Stepwise substitutions in a 64-residue minibinder against an endonuclease domain-containing protein

The target is an endonuclease domain-containing protein from Sphingomonas.

Target sequence: MRRAMTEPENRLWLALRGRRLNGVKFARQVVVGPYIVDFCARTPRLAIEVDGDTHTDQSRDDRRTSALARMGYRVIRFANSDIMTNIDGVLHDIGVALAATPHPTLSPPGRGLSDDRP

Starting minibinder, the first template: RAPLVQSRRYRDGREREILAGLLDLADAARVARIFARAMDLRPGEYIFVRRLDEDEELVRVPPR

The structures discussed here are computed models, and whether each change helped or hurt binding is likewise a computed prediction that no measurement has confirmed.

The first step combined V to Y at position 5, in the binder's first strand, with L to F at position 22, in its second strand. Predicted binding was much weaker, so the template stayed as it was. V5 had made no lasting contact with the target, while L22 had rested against the target's R74. With both aromatic residues in place, the calculation could not settle on a way for the binder to dock. Both new side chains are bulkier than the old ones, which may have been hard to accommodate, but the step cannot say which one mattered.

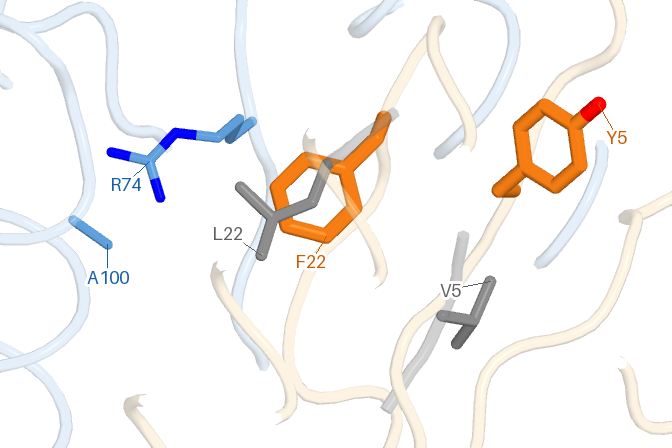
Close-up of V5Y and L22F, with the old side chains in gray, the new ones in orange and the target's R74 and A100 in blue. In every panel, a dashed line is a polar contact in that particular model; a bond that most other predictions lack is treated as absent in the text.

The next step stayed in the second strand, with R to L at position 16 and E to D at position 17. The calculation strongly disfavored the pair, and the template was kept. R16 had only brushed the target's F78 and A79. E17 had done more, forming a salt bridge with the target's R77 despite sitting near the like-charged D62. The variant gave no dependable docked model. Aspartate keeps the negative charge but is shorter, so it may reach R77 less well; the loss of R16's positive charge could also have contributed.

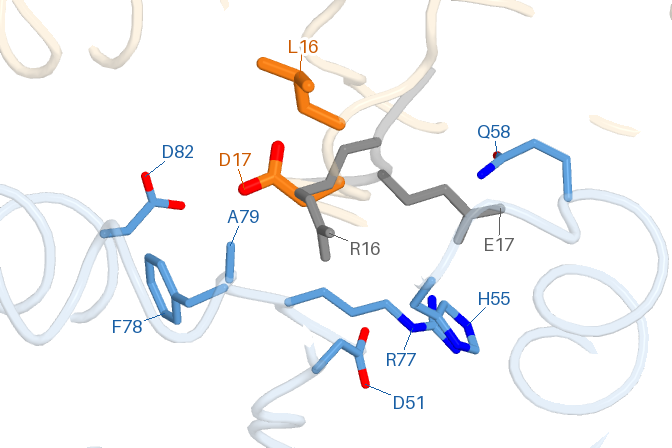
Close-up of R16L and E17D, laid onto the earlier design's pose, with the target's D51, H55, Q58, R77, F78, A79 and D82.

Then came E to I at position 17, together with L to S at position 52, in a loop. This was a large predicted loss, and neither substitution was carried forward. Isoleucine has no charge with which to answer the target's R77. L52 had been lying against the target's D62, T65 and S66, and serine offers much less nonpolar surface there. Either change could plausibly hurt, and the model found no reliable placement for the double variant.

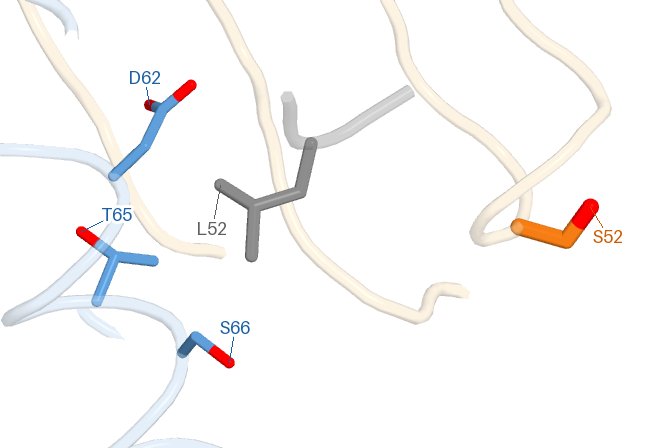
Close-up of L52S, laid onto the earlier design's pose, with the target's D62, T65 and S66.

The following step changed two loop positions, P to V at position 3 and L to I at position 52. Predicted binding was stronger, and the pair became the new template. P3 had touched the target's A69, whereas V3 leaned on S66 instead. I52 kept its contact with D62 and T65 but gave up the one with S66. The contacts alone do not explain the gain. What they do show is that both positions stayed nonpolar and stayed in touch with the same helical part of the target.

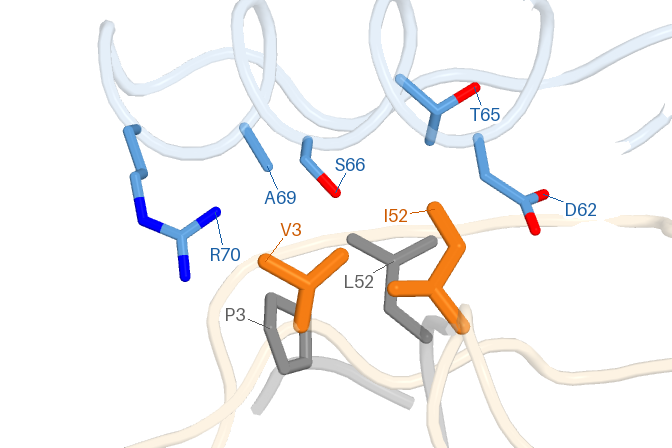
Close-up of P3V and L52I, with the target's D62, T65, S66, A69 and R70.

From that template, the next step made L to R at position 23 and M to H at position 39, both in loops. The calculation favored the result by a wide margin, and both substitutions were carried forward. R23 did little more than graze the target's A69, but H39 formed a hydrogen bond to the target's D93, which M39 had only skimmed. The whole pose also shifted. R50 gained a salt bridge with the target's D62, I52 regained S66, and the backbone of the binder's D53 hydrogen-bonded to D62, while L19 let go of R74 and V31 of A100. A polar histidine suits an acidic neighbor better than methionine does, though the shift means the gain cannot be pinned on H39 alone.

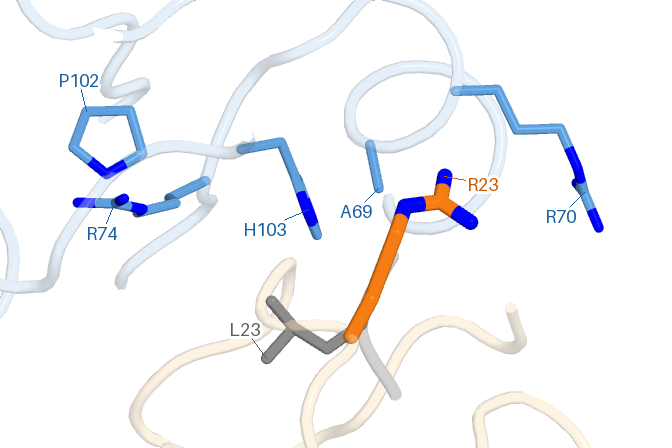
Close-up of L23R, with the target's A69, R70, R74, P102 and H103.

Next were R to Y at position 16 and I to Q at position 18, both in the second strand. Predicted binding fell sharply, and the template did not change. In this template R16 held a salt bridge with the target's D82, and I18 paired backbone to backbone with the target's R77. No trustworthy docked model came out for the variant. Tyrosine cannot replace arginine's positive charge beside D82, which is one likely reason; the part played by Q18 is unclear.

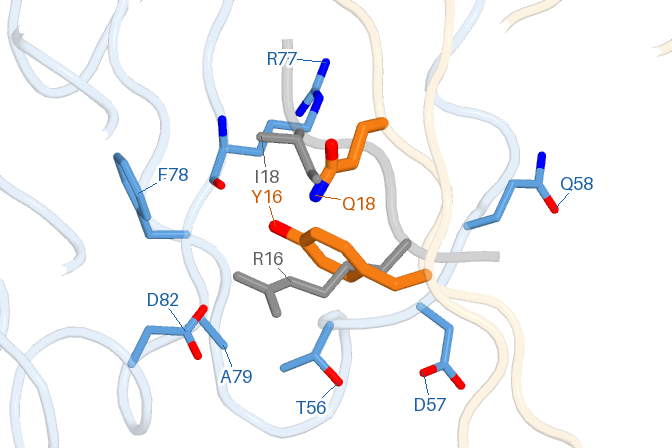
Close-up of R16Y and I18Q, laid onto the earlier design's pose, with the target's T56, D57, Q58, R77, F78, A79 and D82.

The step after that tried A to L at position 20, in the second strand, and D to Q at position 53, in a loop. It was expected to hurt badly, and the template was retained. Locally the changes looked harmless: L20 kept its backbone pairing with the target's V75 and added contact with I76, and Q53 rested against D62 without the like charge. But the pose moved. V31, I34 and F35 picked up nonpolar contacts with the target's A97 and A100, while E17 lost its salt bridge with R77 and I18 its backbone pairing there. Losing those polar links may have outweighed the added nonpolar contact.

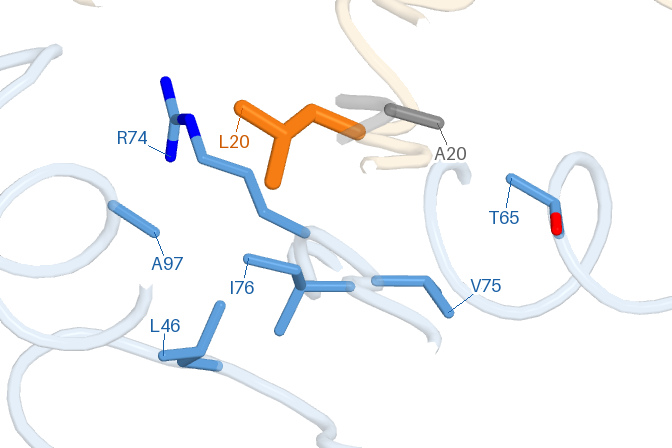
Close-up of A20L, with the target's L46, T65, R74, V75, I76 and A97.

Position 53 was changed again, this time D to W, alongside R to L at position 30 in the first helix. The outcome was another large predicted loss, and the template stood. R30 had no lasting contact with the target. D53 had its backbone hydrogen bond to the target's D62, with the two acidic side chains close together. The calculation could not place the variant with any certainty. Tryptophan is far larger than aspartate and may simply not fit, but the step does not isolate it from R30L.

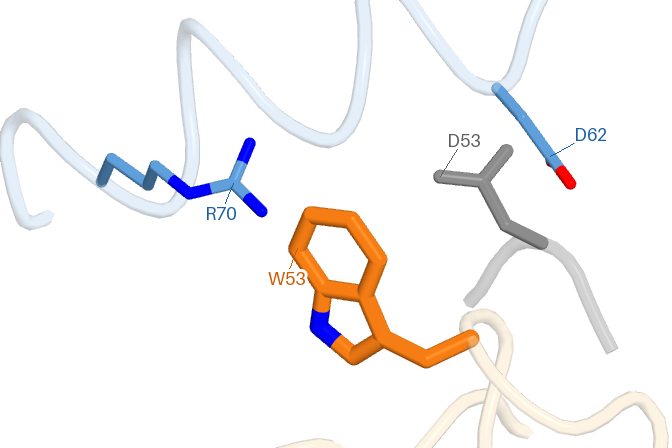
Close-up of D53W, laid onto the earlier design's pose, with the target's D62 and R70.

A gentler substitution at the same position followed, D to N at 53, paired with E to L at position 15 in the second strand. Predicted binding was again much weaker, so nothing was carried forward. N53 removed the like charge and kept the backbone hydrogen bond to the target's D62, and L15 grazed Q58 just as E15 had. In a shifted pose, A20 reached T65 and the backbone of G21 bonded to R74, but L22 lost its contact with R74. These contacts do not account for so large a drop.

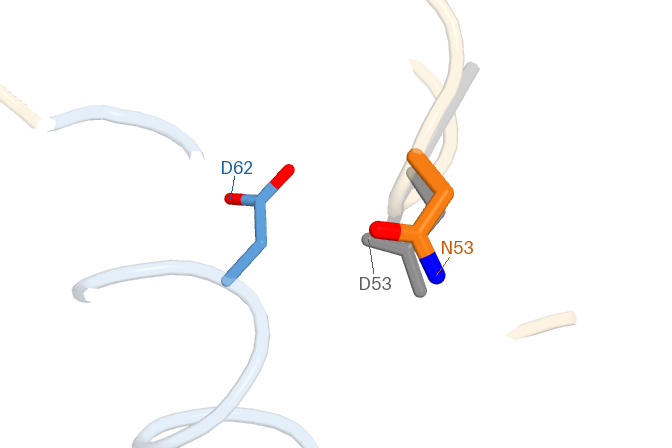
Close-up of D53N, with the target's D62.

Attention then moved to G to F at position 21, in the second strand, and D to N at position 24, in the loop after it. The pair was strongly disfavored by the calculation, leaving the template unchanged. G21 had passed close to the target's Y73 and R74, and D24 had no steady partner. No convincing docked arrangement emerged. Putting a large aromatic side chain where glycine had none probably crowds that spot, although D24N was changed at the same time.

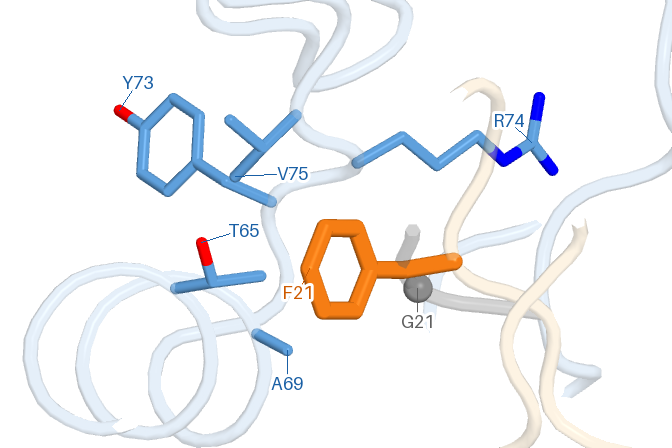
Close-up of G21F, laid onto the earlier design's pose, with the target's T65, A69, Y73, R74 and V75.

Another step paired L to I at position 19, in the second strand, with I to P at position 34, in the first helix. A large predicted loss followed, and the template held. Yet the contacts looked sound: I19 kept the target's I76 and A97 and added R74, P34 still touched V96 and its backbone bonded to H92, and E17 gained a hydrogen bond to T65. The interface therefore does not explain the result. One possible reason is that proline is generally a poor fit within a helix.

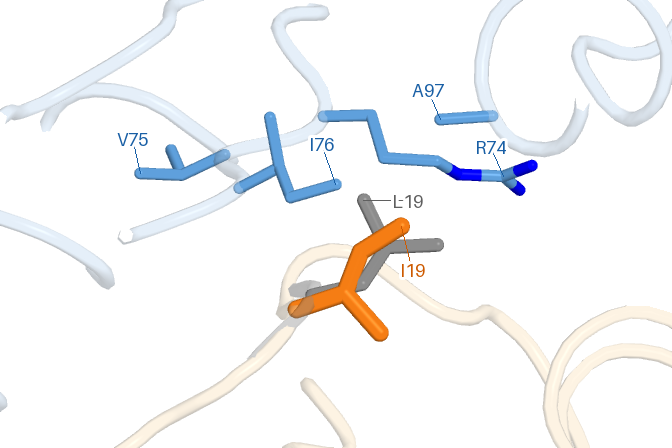
Close-up of L19I, with the target's R74, V75, I76 and A97.

Position 19 came up once more, L to K, with I to V at position 52 in the loop. Predicted binding was much weaker, and both were dropped. L19 had sat against the target's I76 and A97, and I52 against D62, T65 and S66. The double variant had no clear docked pose. A charged lysine is poorly matched to nonpolar I76 and A97, which is the simplest reading; valine is only slightly smaller than isoleucine, and its share is unknown.

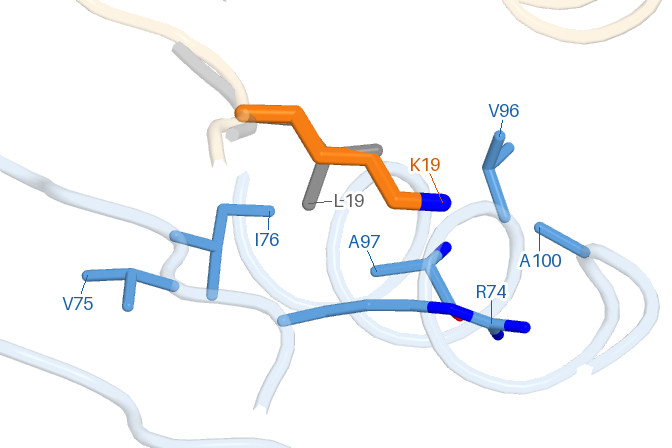
Close-up of L19K, laid onto the earlier design's pose, with the target's R74, V75, I76, V96, A97 and A100.

Two polar replacements were tested next, E to Q at position 15 and I to S at position 52. Together they were expected to hurt considerably, and the template remained. Q15 gained a hydrogen bond to the target's Q58, S52 gained one to S66, and R14 formed one to the backbone of the target's D53. What S52 gave up was I52's contact with T65. New hydrogen bonds did not rescue the variant, perhaps because serine supplies too little nonpolar surface.

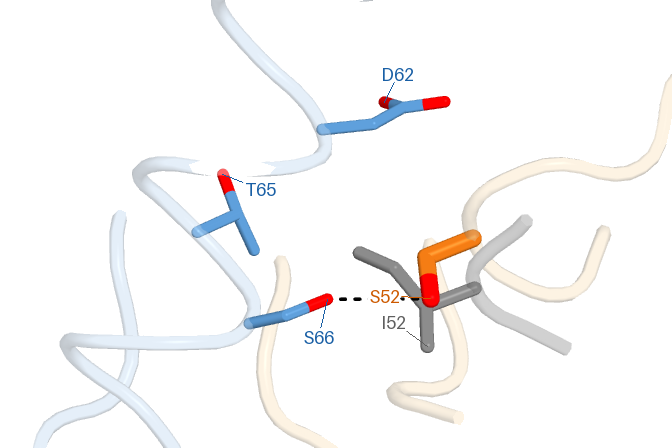
Close-up of I52S, with the target's D62, T65 and S66.

The next step made R to K at position 14, in the second strand, and A to S at position 38, in the first helix. Predicted binding was stronger, and the pair became the new template. Position 14 had no steady contact with the target before or after. A38 had only skimmed the target's H92 and D93, whereas S38 hydrogen-bonded to D93. Serine's hydroxyl group gives the acidic D93 a polar partner that alanine cannot, which may explain the gain.

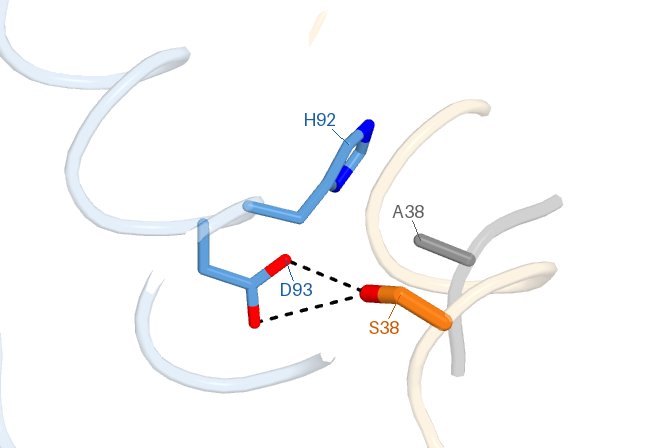
Close-up of A38S, with the target's H92 and D93.

On that template, E to L at position 15 returned, now with F to L at position 35 in the first helix. The calculation showed a large loss, and neither was kept. L15 brushed the target's Q58 as E15 had, and L35 kept D93 while adding V96. Elsewhere, though, L22 lost A100 and V31 lost V96. Leucine lacks phenylalanine's aromatic ring, so it may not hold this part of the interface in the same arrangement.

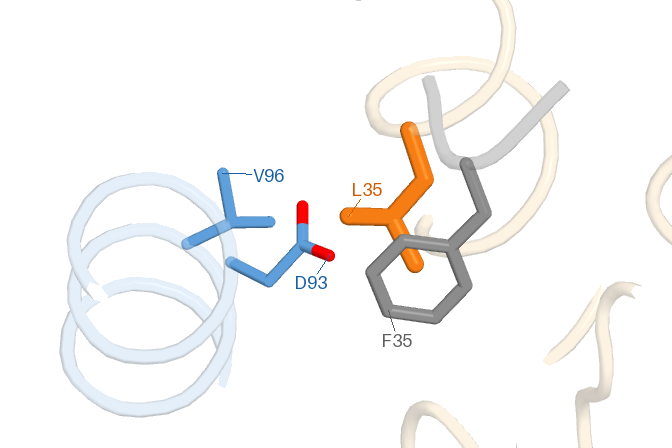
Close-up of F35L, with the target's D93 and V96.

The last step combined E to Y at position 17, in the second strand, with R to K at position 50, in the third. Predicted binding dropped steeply, and the template was left alone. Y17 kept the hydrogen bond to the target's T65 and lay against R77, but the salt bridge with R77 was gone. K50 only grazed Q58, losing R50's salt bridge with D62. L22 also lost A100. Losing two charge pairings at once is a reasonable explanation.

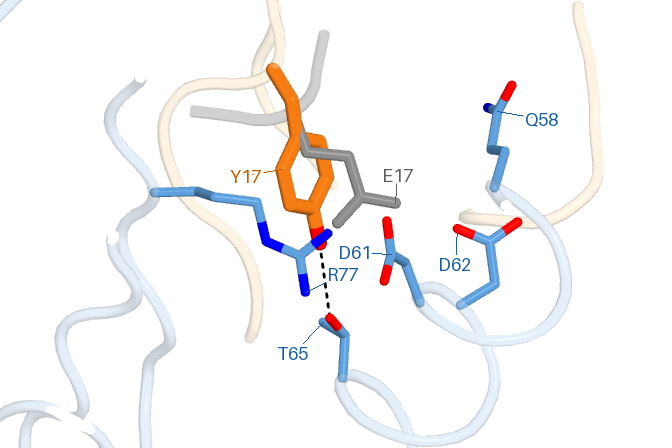
Close-up of E17Y, with the target's Q58, D61, D62, T65 and R77.

The overall best design is therefore the template from the R14K and A38S step, which also carries P3V, L52I, L23R and M39H. It is predicted to bind far better than the starting design.

Final minibinder: RAVLVQSRRYRDGKEREILAGLRDLADAARVARIFARSHDLRPGEYIFVRRIDEDEELVRVPPR

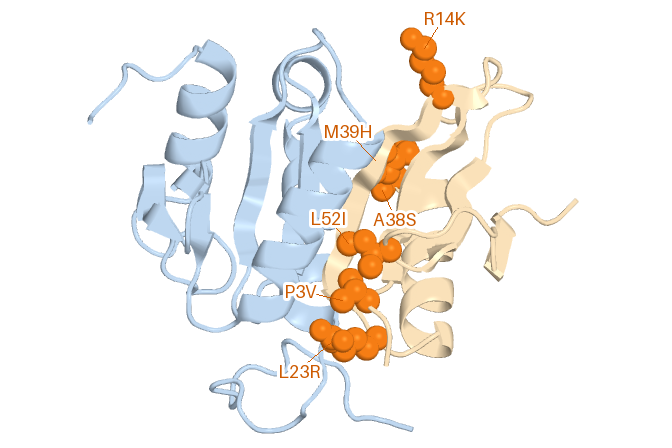
The whole final complex, with the target in pale blue, the binder in pale orange and the side chains that differ from the start as orange spheres.

As for what this target wants, the predictions favor a second strand that pairs through its backbone at I18 and A20 with the target's R77 and V75. Position 17 calls for glutamate, facing R77: aspartate, isoleucine and tyrosine all came with large losses, though always beside another change. Position 19 suits leucine, against I76 and A97; lysine and even isoleucine fared badly in their pairs. At position 52 a nonpolar side chain facing D62, T65 and S66 looks right, with isoleucine the best seen and serine a poor choice in both its pairings. Near D93, polar residues at 38 and 39 are favored, while F35 and the nonpolar V31 and I34 are best left alone. R50 is worth keeping for D62, and R16 also seems worth keeping. Avoid bulk at G21, and be wary of changing E15 or D53: removing D53's like charge near D62 never came with a predicted gain, and the contacts do not say why. Since the substitutions were made in pairs, each of these lessons is a lead to test singly.